# An antibody against a Microvirga UrcA family protein

The surface this antibody covered was mostly beta strand: a patch of small alanine and glycine residues beside a more polar stretch. It belonged to a UrcA family protein from Microvirga. Every structure and every effect on binding described here was computed, not measured.

Our target: MMFRAVAATCLLLAAGHAIAAPEKPKPASALVITNAREVPATDVAIGANGRTVRVTKPLASQAKTTLKLPKMPGCVVAIAANFADQSSVQMDEFDVCKDRTIRFTD

Our starting antibody Fv: VH: QVQLVQSGAEVKKPGASVKVSCKASGYFFALYNMNWMRQAPGQGLEWMGWINPLGGKPKYADKFQGRVTFTLDTSISTAYMELSRLRSDDTAVYYCARIQYVSGTSHYWGQGTLVTVSS VL: DVVMTQSPLSLPVTLGQPASISCRSSQSVSSGNFHNGLHWYLQKPGQSPQLLIYKASNRFSGVPDRFSGSGSGTDFTLKISRVEAEDVGVYYCMQIMSMRLTFGQGTKLEIK

Structure prediction before any mutation:
Amino acid sequence: MMFRAVAATCLLLAAGHAIAAPEKPKPASALVITNAREVPATDVAIGANGRTVRVTKPLASQAKTTLKLPKMPGCVVAIAANFADQSSVQMDEFDVCKDRTIRFTD
Amino acid sequence: QVQLVQSGAEVKKPGASVKVSCKASGYFFALYNMNWMRQAPGQGLEWMGWINPLGGKPKYADKFQGRVTFTLDTSISTAYMELSRLRSDDTAVYYCARIQYVSGTSHYWGQGTLVTVSS
Amino acid sequence: DVVMTQSPLSLPVTLGQPASISCRSSQSVSSGNFHNGLHWYLQKPGQSPQLLIYKASNRFSGVPDRFSGSGSGTDFTLKISRVEAEDVGVYYCMQIMSMRLTFGQGTKLEIK
């Protein structure tokens, strides 16, 4: 069991027009969480800016949900999920400045 | 900095119970399993089980099922291990530990709590 | 549950000489998914255990390169290329499978 960050593509200006220094990515205001496992995610939570933010309903197999984040002083959140098969996952450092999608996979 | 600070040493008589506390700081307490281990004098490490704060459910090693209870107080970021019907061979140092399972790179242990069971 | 068997249980070593510790599991230990894998800890005298090697072969941050791990399946090895005085302590292999943890009996390394 593992989870993947699906990179949100930050499109730079097309065809050689990106001559200014690129702006630093801002933290996402929300995350899209996808359960690509065959078992439901019974608990899903994010640790961000000193707070725990929970997904309010179980996330069924192949379902997705959007979780609004608190105001982020930095780029790093912690992620945890429990699944109906009594497995769980935790990740200390998910970069919400680079990625805005979390995908749980087998 | 992640810290796990355990309650102080205890001396108990056979048949009693002991409750060891483990106060966590420096991380999101509700997101990570808290593991409990013990180590009898001169012996190896022995896993007792874990508790998952997010779902609130414990898992106990078979040897301890029926004698050990794990609980939490998330308002003060504290985990508890209670072992009942103590025997002299329960004399050990008891550890709490946060073991990072996803990356395998962040394992944090408390300082240990000596529990001595003697008549 | 998976049973982890270490050998030797006592390992006296001359300073500067190599050391090798074996760990065998009763069932295959794979490191494919999240928490599964074989890990090595060192417990120095009077201290809590500290992580040395995770997922069979990866040195934890700050661990000297004289420590190395290898193996897969049921047979795992920790090697110290040149033993130093600070390497004294008890070495444990520990496996995680299906969210359960099992330790080997420990190998006490001493300077002779």

HC and LC mark the antibody's heavy and light chains, each numbered sequentially; residues without either label belong to the target.

At the start, HC Phe28, HC Leu31 and HC Leu54 covered the patch around Ala45, Gly47, Ala78 and Ala80. On the polar side, HC Tyr32 and HC Arg98 both engaged Asp92.

## HC Arg55 and LC Leu35

We began with arginine in place of HC Gly55 and leucine in place of LC His35, and predicted binding was greatly reduced from the start. The glycine had only grazed the target; arginine formed a salt bridge with Asp43 and hydrogen bonds to Thr42 and the Phe83 backbone. Leucine lost histidine's bond to the Ser88 backbone. That loss, or strain from replacing a flexible glycine, may have outweighed the gains.

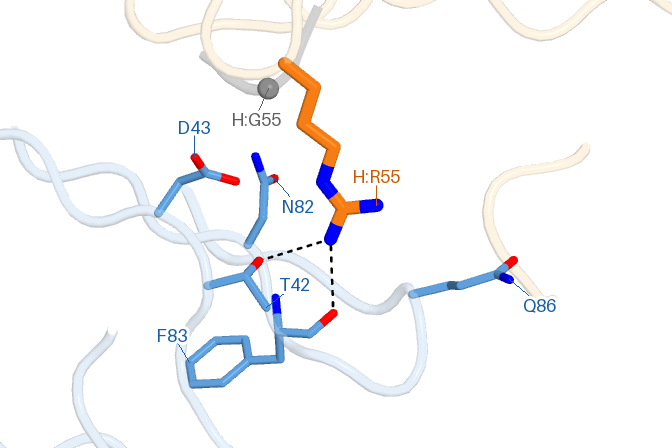
Arginine (orange) in place of HC Gly55 (gray), with target Thr42, Asp43 and Phe83 (blue). Only one of the repeated predictions is pictured each time, with dashes for its possible hydrogen bonds; the text goes by what most predictions agree on, which may be fewer bonds.

## HC Gln101 and LC Met34

Glutamine in place of HC Tyr101 and methionine in place of LC Phe34 left predicted binding essentially unchanged. Neither HC side chain held a lasting contact. Methionine gave up the ring's packing against Met2, Phe3 and Val89, which suggested that this packing mattered little.

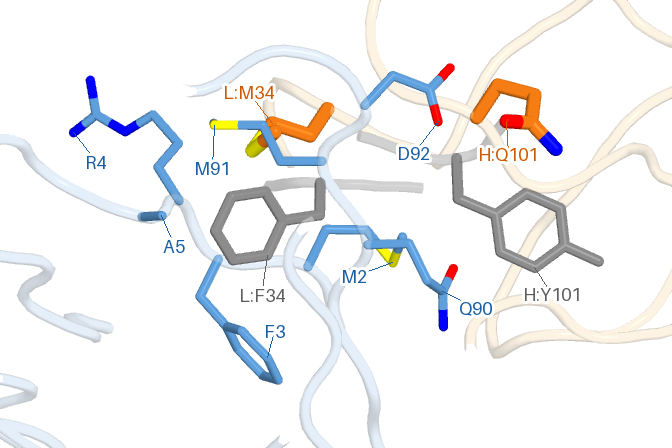
HC Gln101 and LC Met34, with target Met2, Phe3 and Gln90.

## HC Asn28 and HC Tyr33

With asparagine in place of HC Phe28 and tyrosine in place of HC Asn33, the design was less likely to bind, by the model. Tyrosine found new contacts at Ser88 and Gln90, but asparagine traded the ring's broad cover of Gly47, Ala48, Gly50, Arg51 and Ala78 for a hydrogen bond to Thr52. Uncovering that patch was a plausible cost.

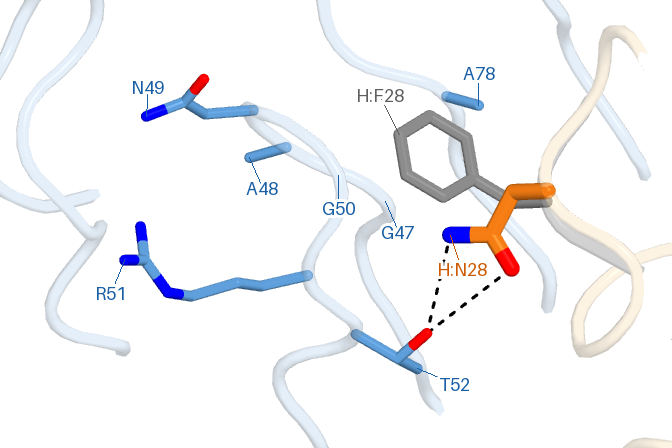
Asparagine in place of HC Phe28, with target Gly47, Thr52 and Ala78.

## HC Tyr28 and HC Gly103

Next came tyrosine in place of HC Phe28 and glycine in place of HC Ser103, and predicted binding improved. Tyrosine kept the ring's packing and added hydrogen bonds to the backbone of Asn49 and Gly50, a loop well suited to a hydroxyl partner. HC position 103 made no lasting contact either way, so tyrosine was the likelier cause, though it was never tested alone. This design became the running best.

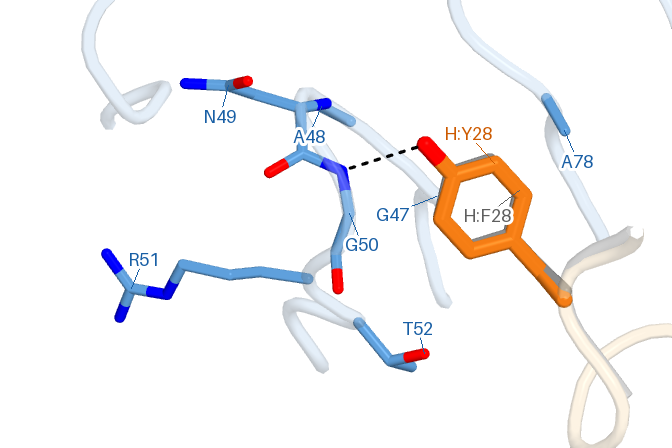
Tyrosine in place of HC Phe28, with target Asn49, Gly50 and Ala78.

## HC Lys30 and HC Pro52

Lysine in place of HC Ala30 and proline in place of HC Asn52 reduced predicted binding. Lysine, like alanine, only brushed Thr52. Proline lost asparagine's hydrogen bond to Asn82, and its rigid ring may also have disturbed the antibody loop.

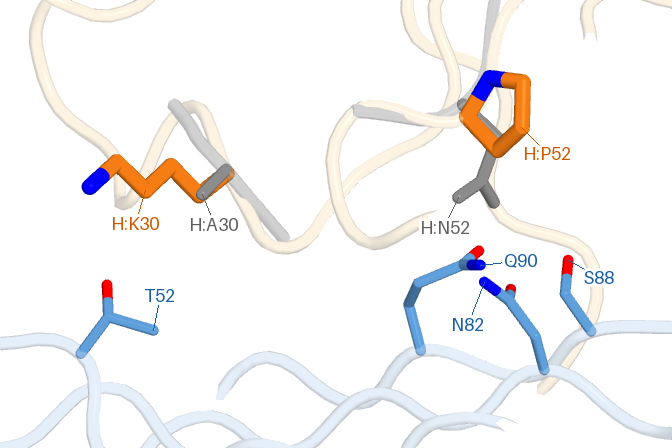
HC Lys30 and HC Pro52, with target Thr52 and Asn82.

## HC Ile54 and LC Ile34

With isoleucine in place of both HC Leu54 and LC Phe34, predicted binding fell. The HC isoleucine still lay against Asp43 and Ala80 but lost Ala45, perhaps because it branches closer to the backbone. The LC packing moved from Ser87 and Ser88, where the ring had sat in the running best, to Val89.

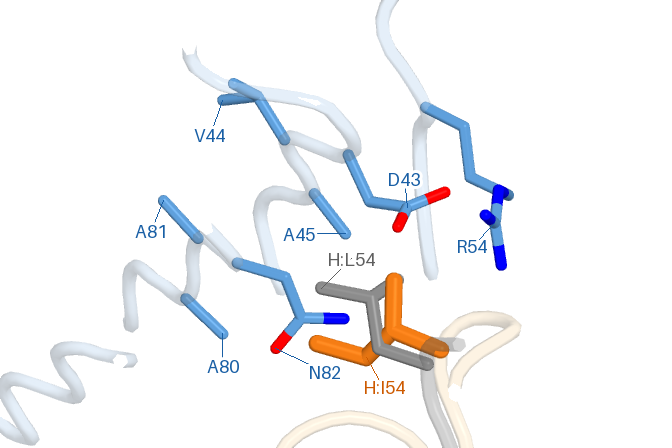
Isoleucine in place of HC Leu54, with target Asp43, Ala45 and Ala80.

## HC Val28 and HC Ala32

Valine in place of HC Tyr28 and alanine in place of HC Tyr32 made binding less likely, by the model. Valine reached only Gly47 and Ala78, with no hydrogen bonds to the target loop. Alanine lost tyrosine's packing and its bond to Asp92, although HC Asn33 gained bonds to Gln90. Either missing ring could have been responsible.

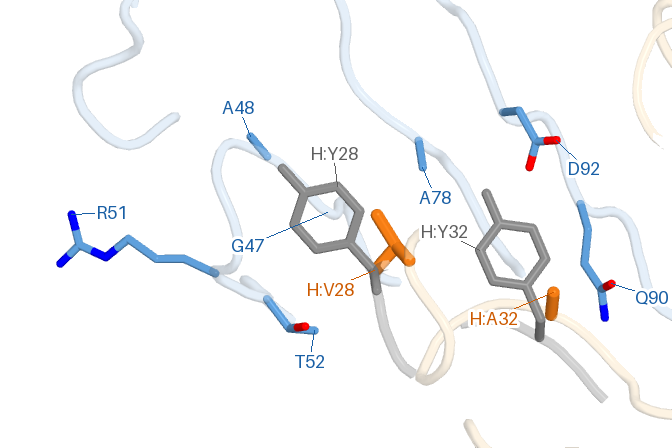
HC Val28 and HC Ala32, with target Gly47, Ala78, Gln90 and Asp92.

## HC His28 and LC Thr99

For histidine in place of HC Tyr28 and threonine in place of LC Met99, predicted binding was reduced. Histidine retained only Gly47, so a smaller, more polar ring seemed a poor substitute. Threonine also surrendered methionine's packing against Ser87.

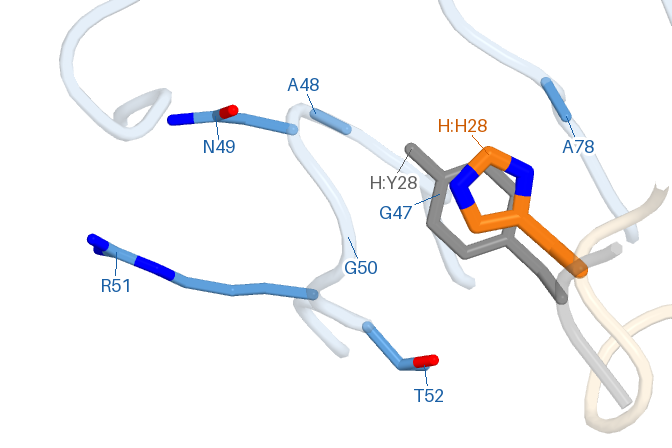
Histidine in place of HC Tyr28, with target Gly47, Asn49 and Gly50.

## HC Glu98 and LC Gln33

Glutamate in place of HC Arg98 and glutamine in place of LC Asn33 lowered predicted binding. The salt bridge to Asp92 disappeared, as you would expect when an acid replaces a base. Glutamine made new contacts with Met1 and Met2, apparently too little to compensate.

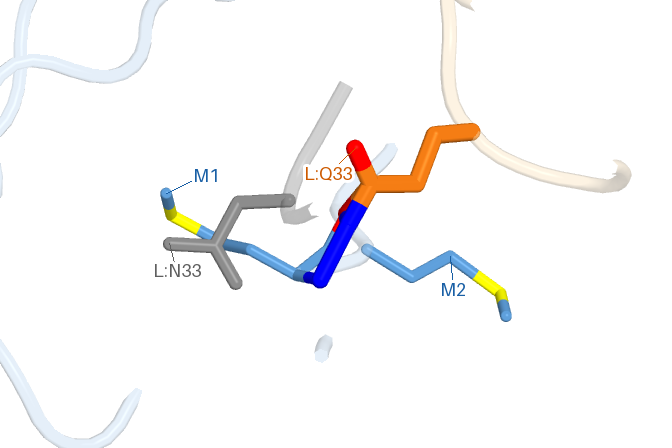
Glutamine in place of LC Asn33, with target Met1 and Met2, the old binder laid onto the new pose.

## HC Ala55 and HC Leu98

A design with alanine in place of HC Gly55 and leucine in place of HC Arg98 was less likely to bind, by the model. Alanine skimmed Asp43 and Asn82 just as glycine had, while leucine lost the bridge to Asp92. This suggested that simply removing the positive charge was costly.

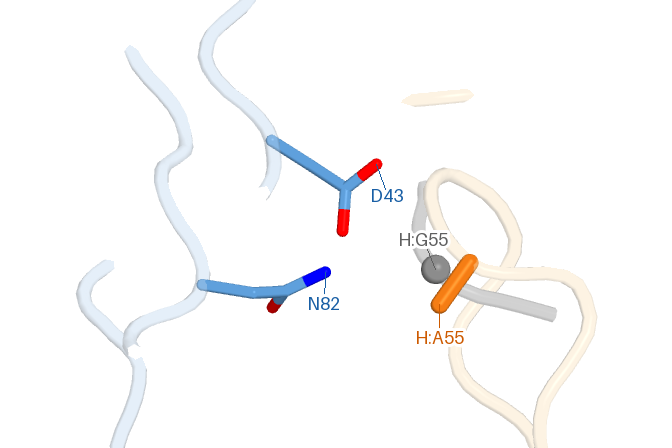
Alanine in place of HC Gly55, with target Asp43 and Asn82, the old binder laid onto the new pose.

## HC Asn32 and HC Lys98

With asparagine in place of HC Tyr32 and lysine in place of HC Arg98, predicted binding was improved. Lysine preserved the salt bridge to Asp92. Asparagine largely let go of Gln90 and Asp92, but HC Leu31 gained Ile46 and HC Asn33 bonded to Gln90. The same gains had accompanied HC Ala32, so removing the bulky ring may have let its neighbors settle closer. Neither mutation was tested alone, and both passed into the new running best.

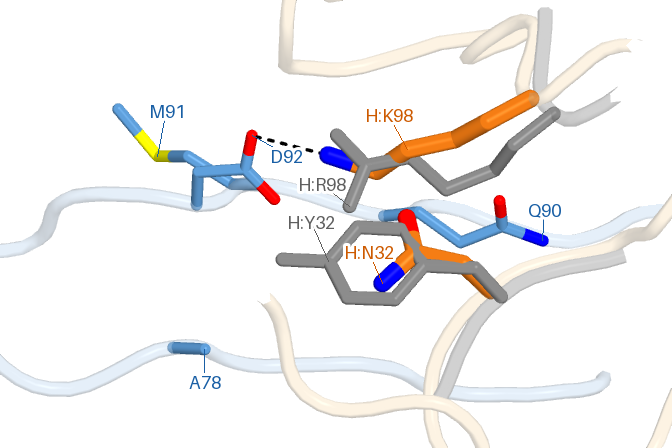
HC Asn32 and HC Lys98, with target Gln90 and Asp92.

## HC Tyr31 and HC Tyr33

Tyrosine in place of both HC Leu31 and HC Asn33 sharply reduced predicted binding. Leucine had nestled among Ala45, Ile46, Ala78 and Ala80, and asparagine had bonded to Gln90. The model could not place the new design reliably, so crowding by the rings remained only a guess.

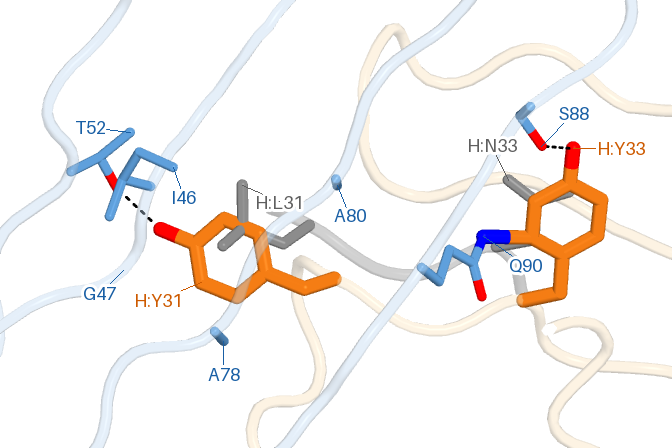
HC Tyr31 and HC Tyr33, with target Ile46, Ala80 and Gln90.

## HC His102 and HC Lys104

With histidine in place of HC Val102 and lysine in place of HC Gly104, predicted binding stayed about level. Histidine kept valine's backbone bond to Gln90 and extended its packing from Val89 to Gln90 and Met91, while lysine lost glycine's backbone bond to Gln90. Gains and losses may have cancelled, and neither mutation was kept.

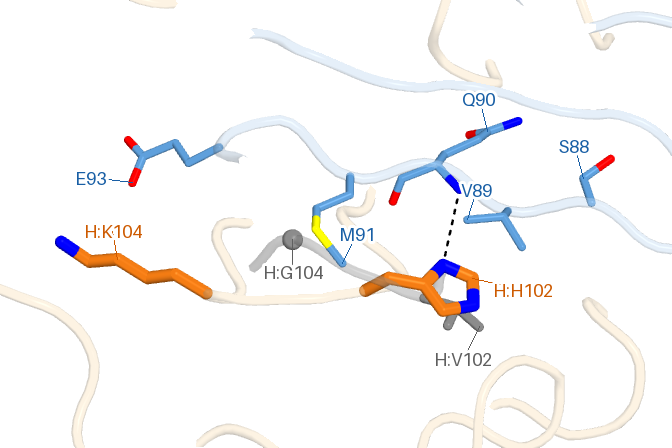
HC His102 and HC Lys104, with target Val89, Gln90 and Met91, the old binder laid onto the new pose.

## HC Glu53 and HC Gly106

Glutamate in place of HC Pro53 and glycine in place of HC Ser106 made binding far less likely, by the model. Proline had scarcely met Arg54, and glutamate found no partner. Serine's hydrogen bond to Asp92 vanished, as did that of HC Gln100. A thinner network around Asp92, or looser antibody loops, could explain the drop.

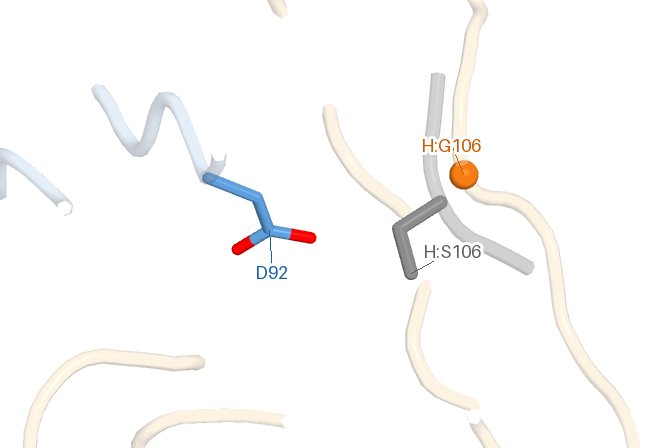
Glycine in place of HC Ser106, with target Asp92.

## HC Asn28 and HC Met104

Then came asparagine in place of HC Tyr28 and methionine in place of HC Gly104, and predicted binding declined. Of tyrosine's partners, asparagine kept only Ala78, and methionine lost the backbone bond to Gln90. The antibody also shifted on the target, consistent with the ring having served as an anchor.

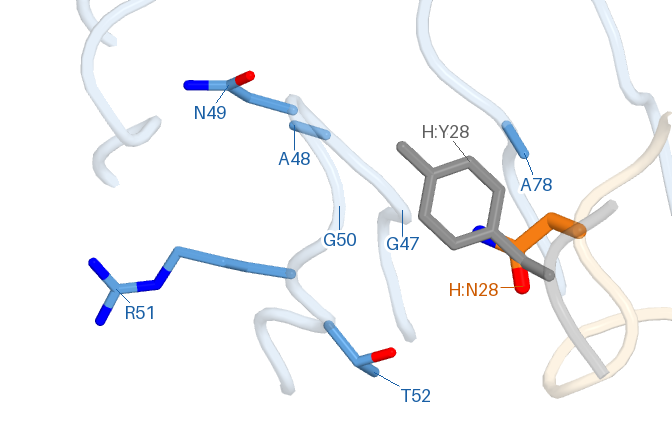
Asparagine in place of HC Tyr28, with target Gly47, Gly50 and Ala78.

## HC Ser55 and LC His34

Serine in place of HC Gly55 and histidine in place of LC Phe34 made little difference to predicted binding. Serine, like glycine, hardly reached Asp43 and Asn82. Histidine lost the phenylalanine's latest partner, Arg37, another sign that this wandering contact was dispensable. The running best stood.

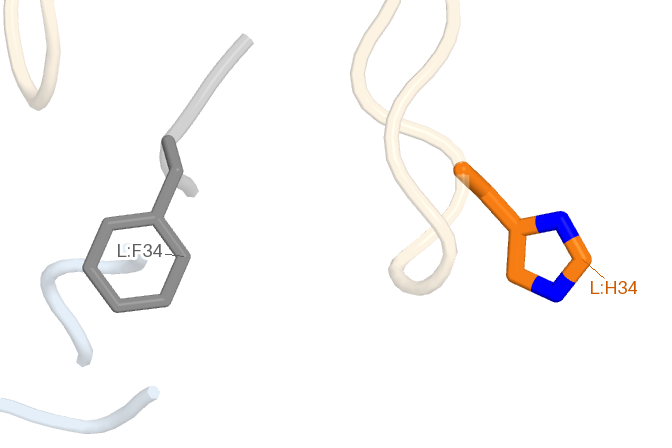
Histidine in place of LC Phe34, the old binder laid onto the new pose, with no target residue near enough to draw.

## HC Phe31 and HC Met104

With phenylalanine in place of HC Leu31 and methionine in place of HC Gly104, predicted binding was greatly reduced. Phenylalanine added Gly47, Thr52 and Ile79 to leucine's contacts, but HC Tyr28 lost its packing against Ala48 and HC Gln100 its bond to Asp92. Methionine again lost the Gln90 bond. The larger ring may have displaced its neighbors, though the two mutations' effects could not be separated.

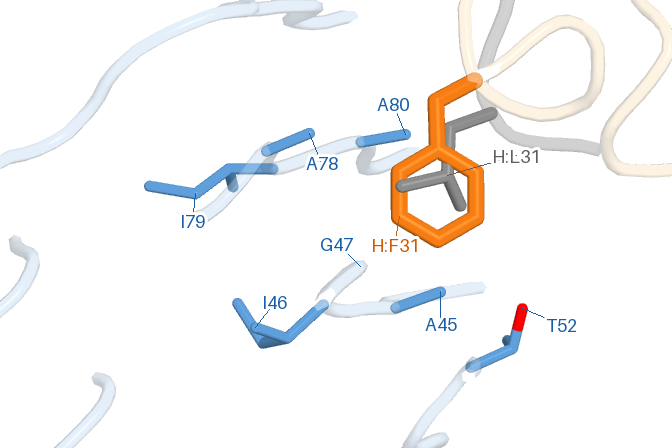
Phenylalanine in place of HC Leu31, with target Ala45, Thr52, Ile79 and Ala80.

## The design with HC Tyr28, HC Asn32, HC Lys98 and HC Gly103

The overall best carried these four mutations. Its interface was modelled with confidence, and its predicted binding was greatly improved over the start.

Its sequence: VH: QVQLVQSGAEVKKPGASVKVSCKASGYYFALNNMNWMRQAPGQGLEWMGWINPLGGKPKYADKFQGRVTFTLDTSISTAYMELSRLRSDDTAVYYCAKIQYVGGTSHYWGQGTLVTVSS VL: DVVMTQSPLSLPVTLGQPASISCRSSQSVSSGNFHNGLHWYLQKPGQSPQLLIYKASNRFSGVPDRFSGSGSGTDFTLKISRVEAEDVGVYYCMQIMSMRLTFGQGTKLEIK

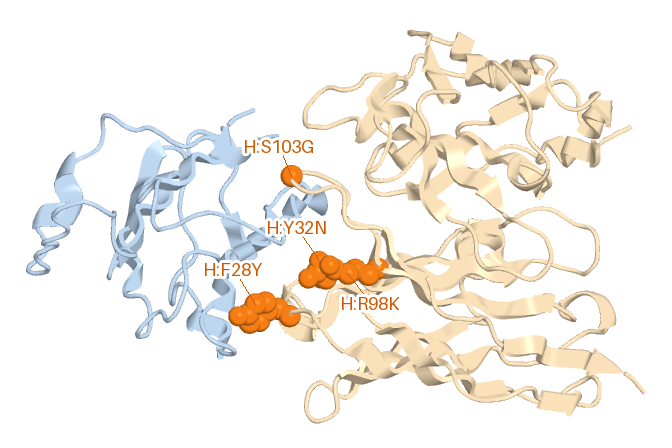
The whole final complex, with the target pale blue, the binder pale orange and the mutated side chains as orange spheres.

So what did this target want? Because mutations came in pairs, the lessons were inferences. Over the alanine and glycine patch, the predictions favored tyrosine at HC 28, with a ring to pack and a hydroxyl to bond to backbone. They favored leucines at HC 31 and HC 54, and asparagine at HC 52 to meet Asn82.

On the polar side, they favored a positive charge at HC 98 facing Asp92, supported by hydrogen bonds from HC Gln100 and HC Ser106. A smaller residue at HC 32 went with HC Asn33 reaching Gln90, whose backbone paired with those of HC Val102 and HC Gly104. LC Phe34 appeared more tolerant of change.

The predictions went against designs that shrank HC 28, put rings at HC 31 or HC 33, or removed the charge at HC 98 or the hydroxyl at HC 106. They favored keeping these anchors seated over simply adding contacts.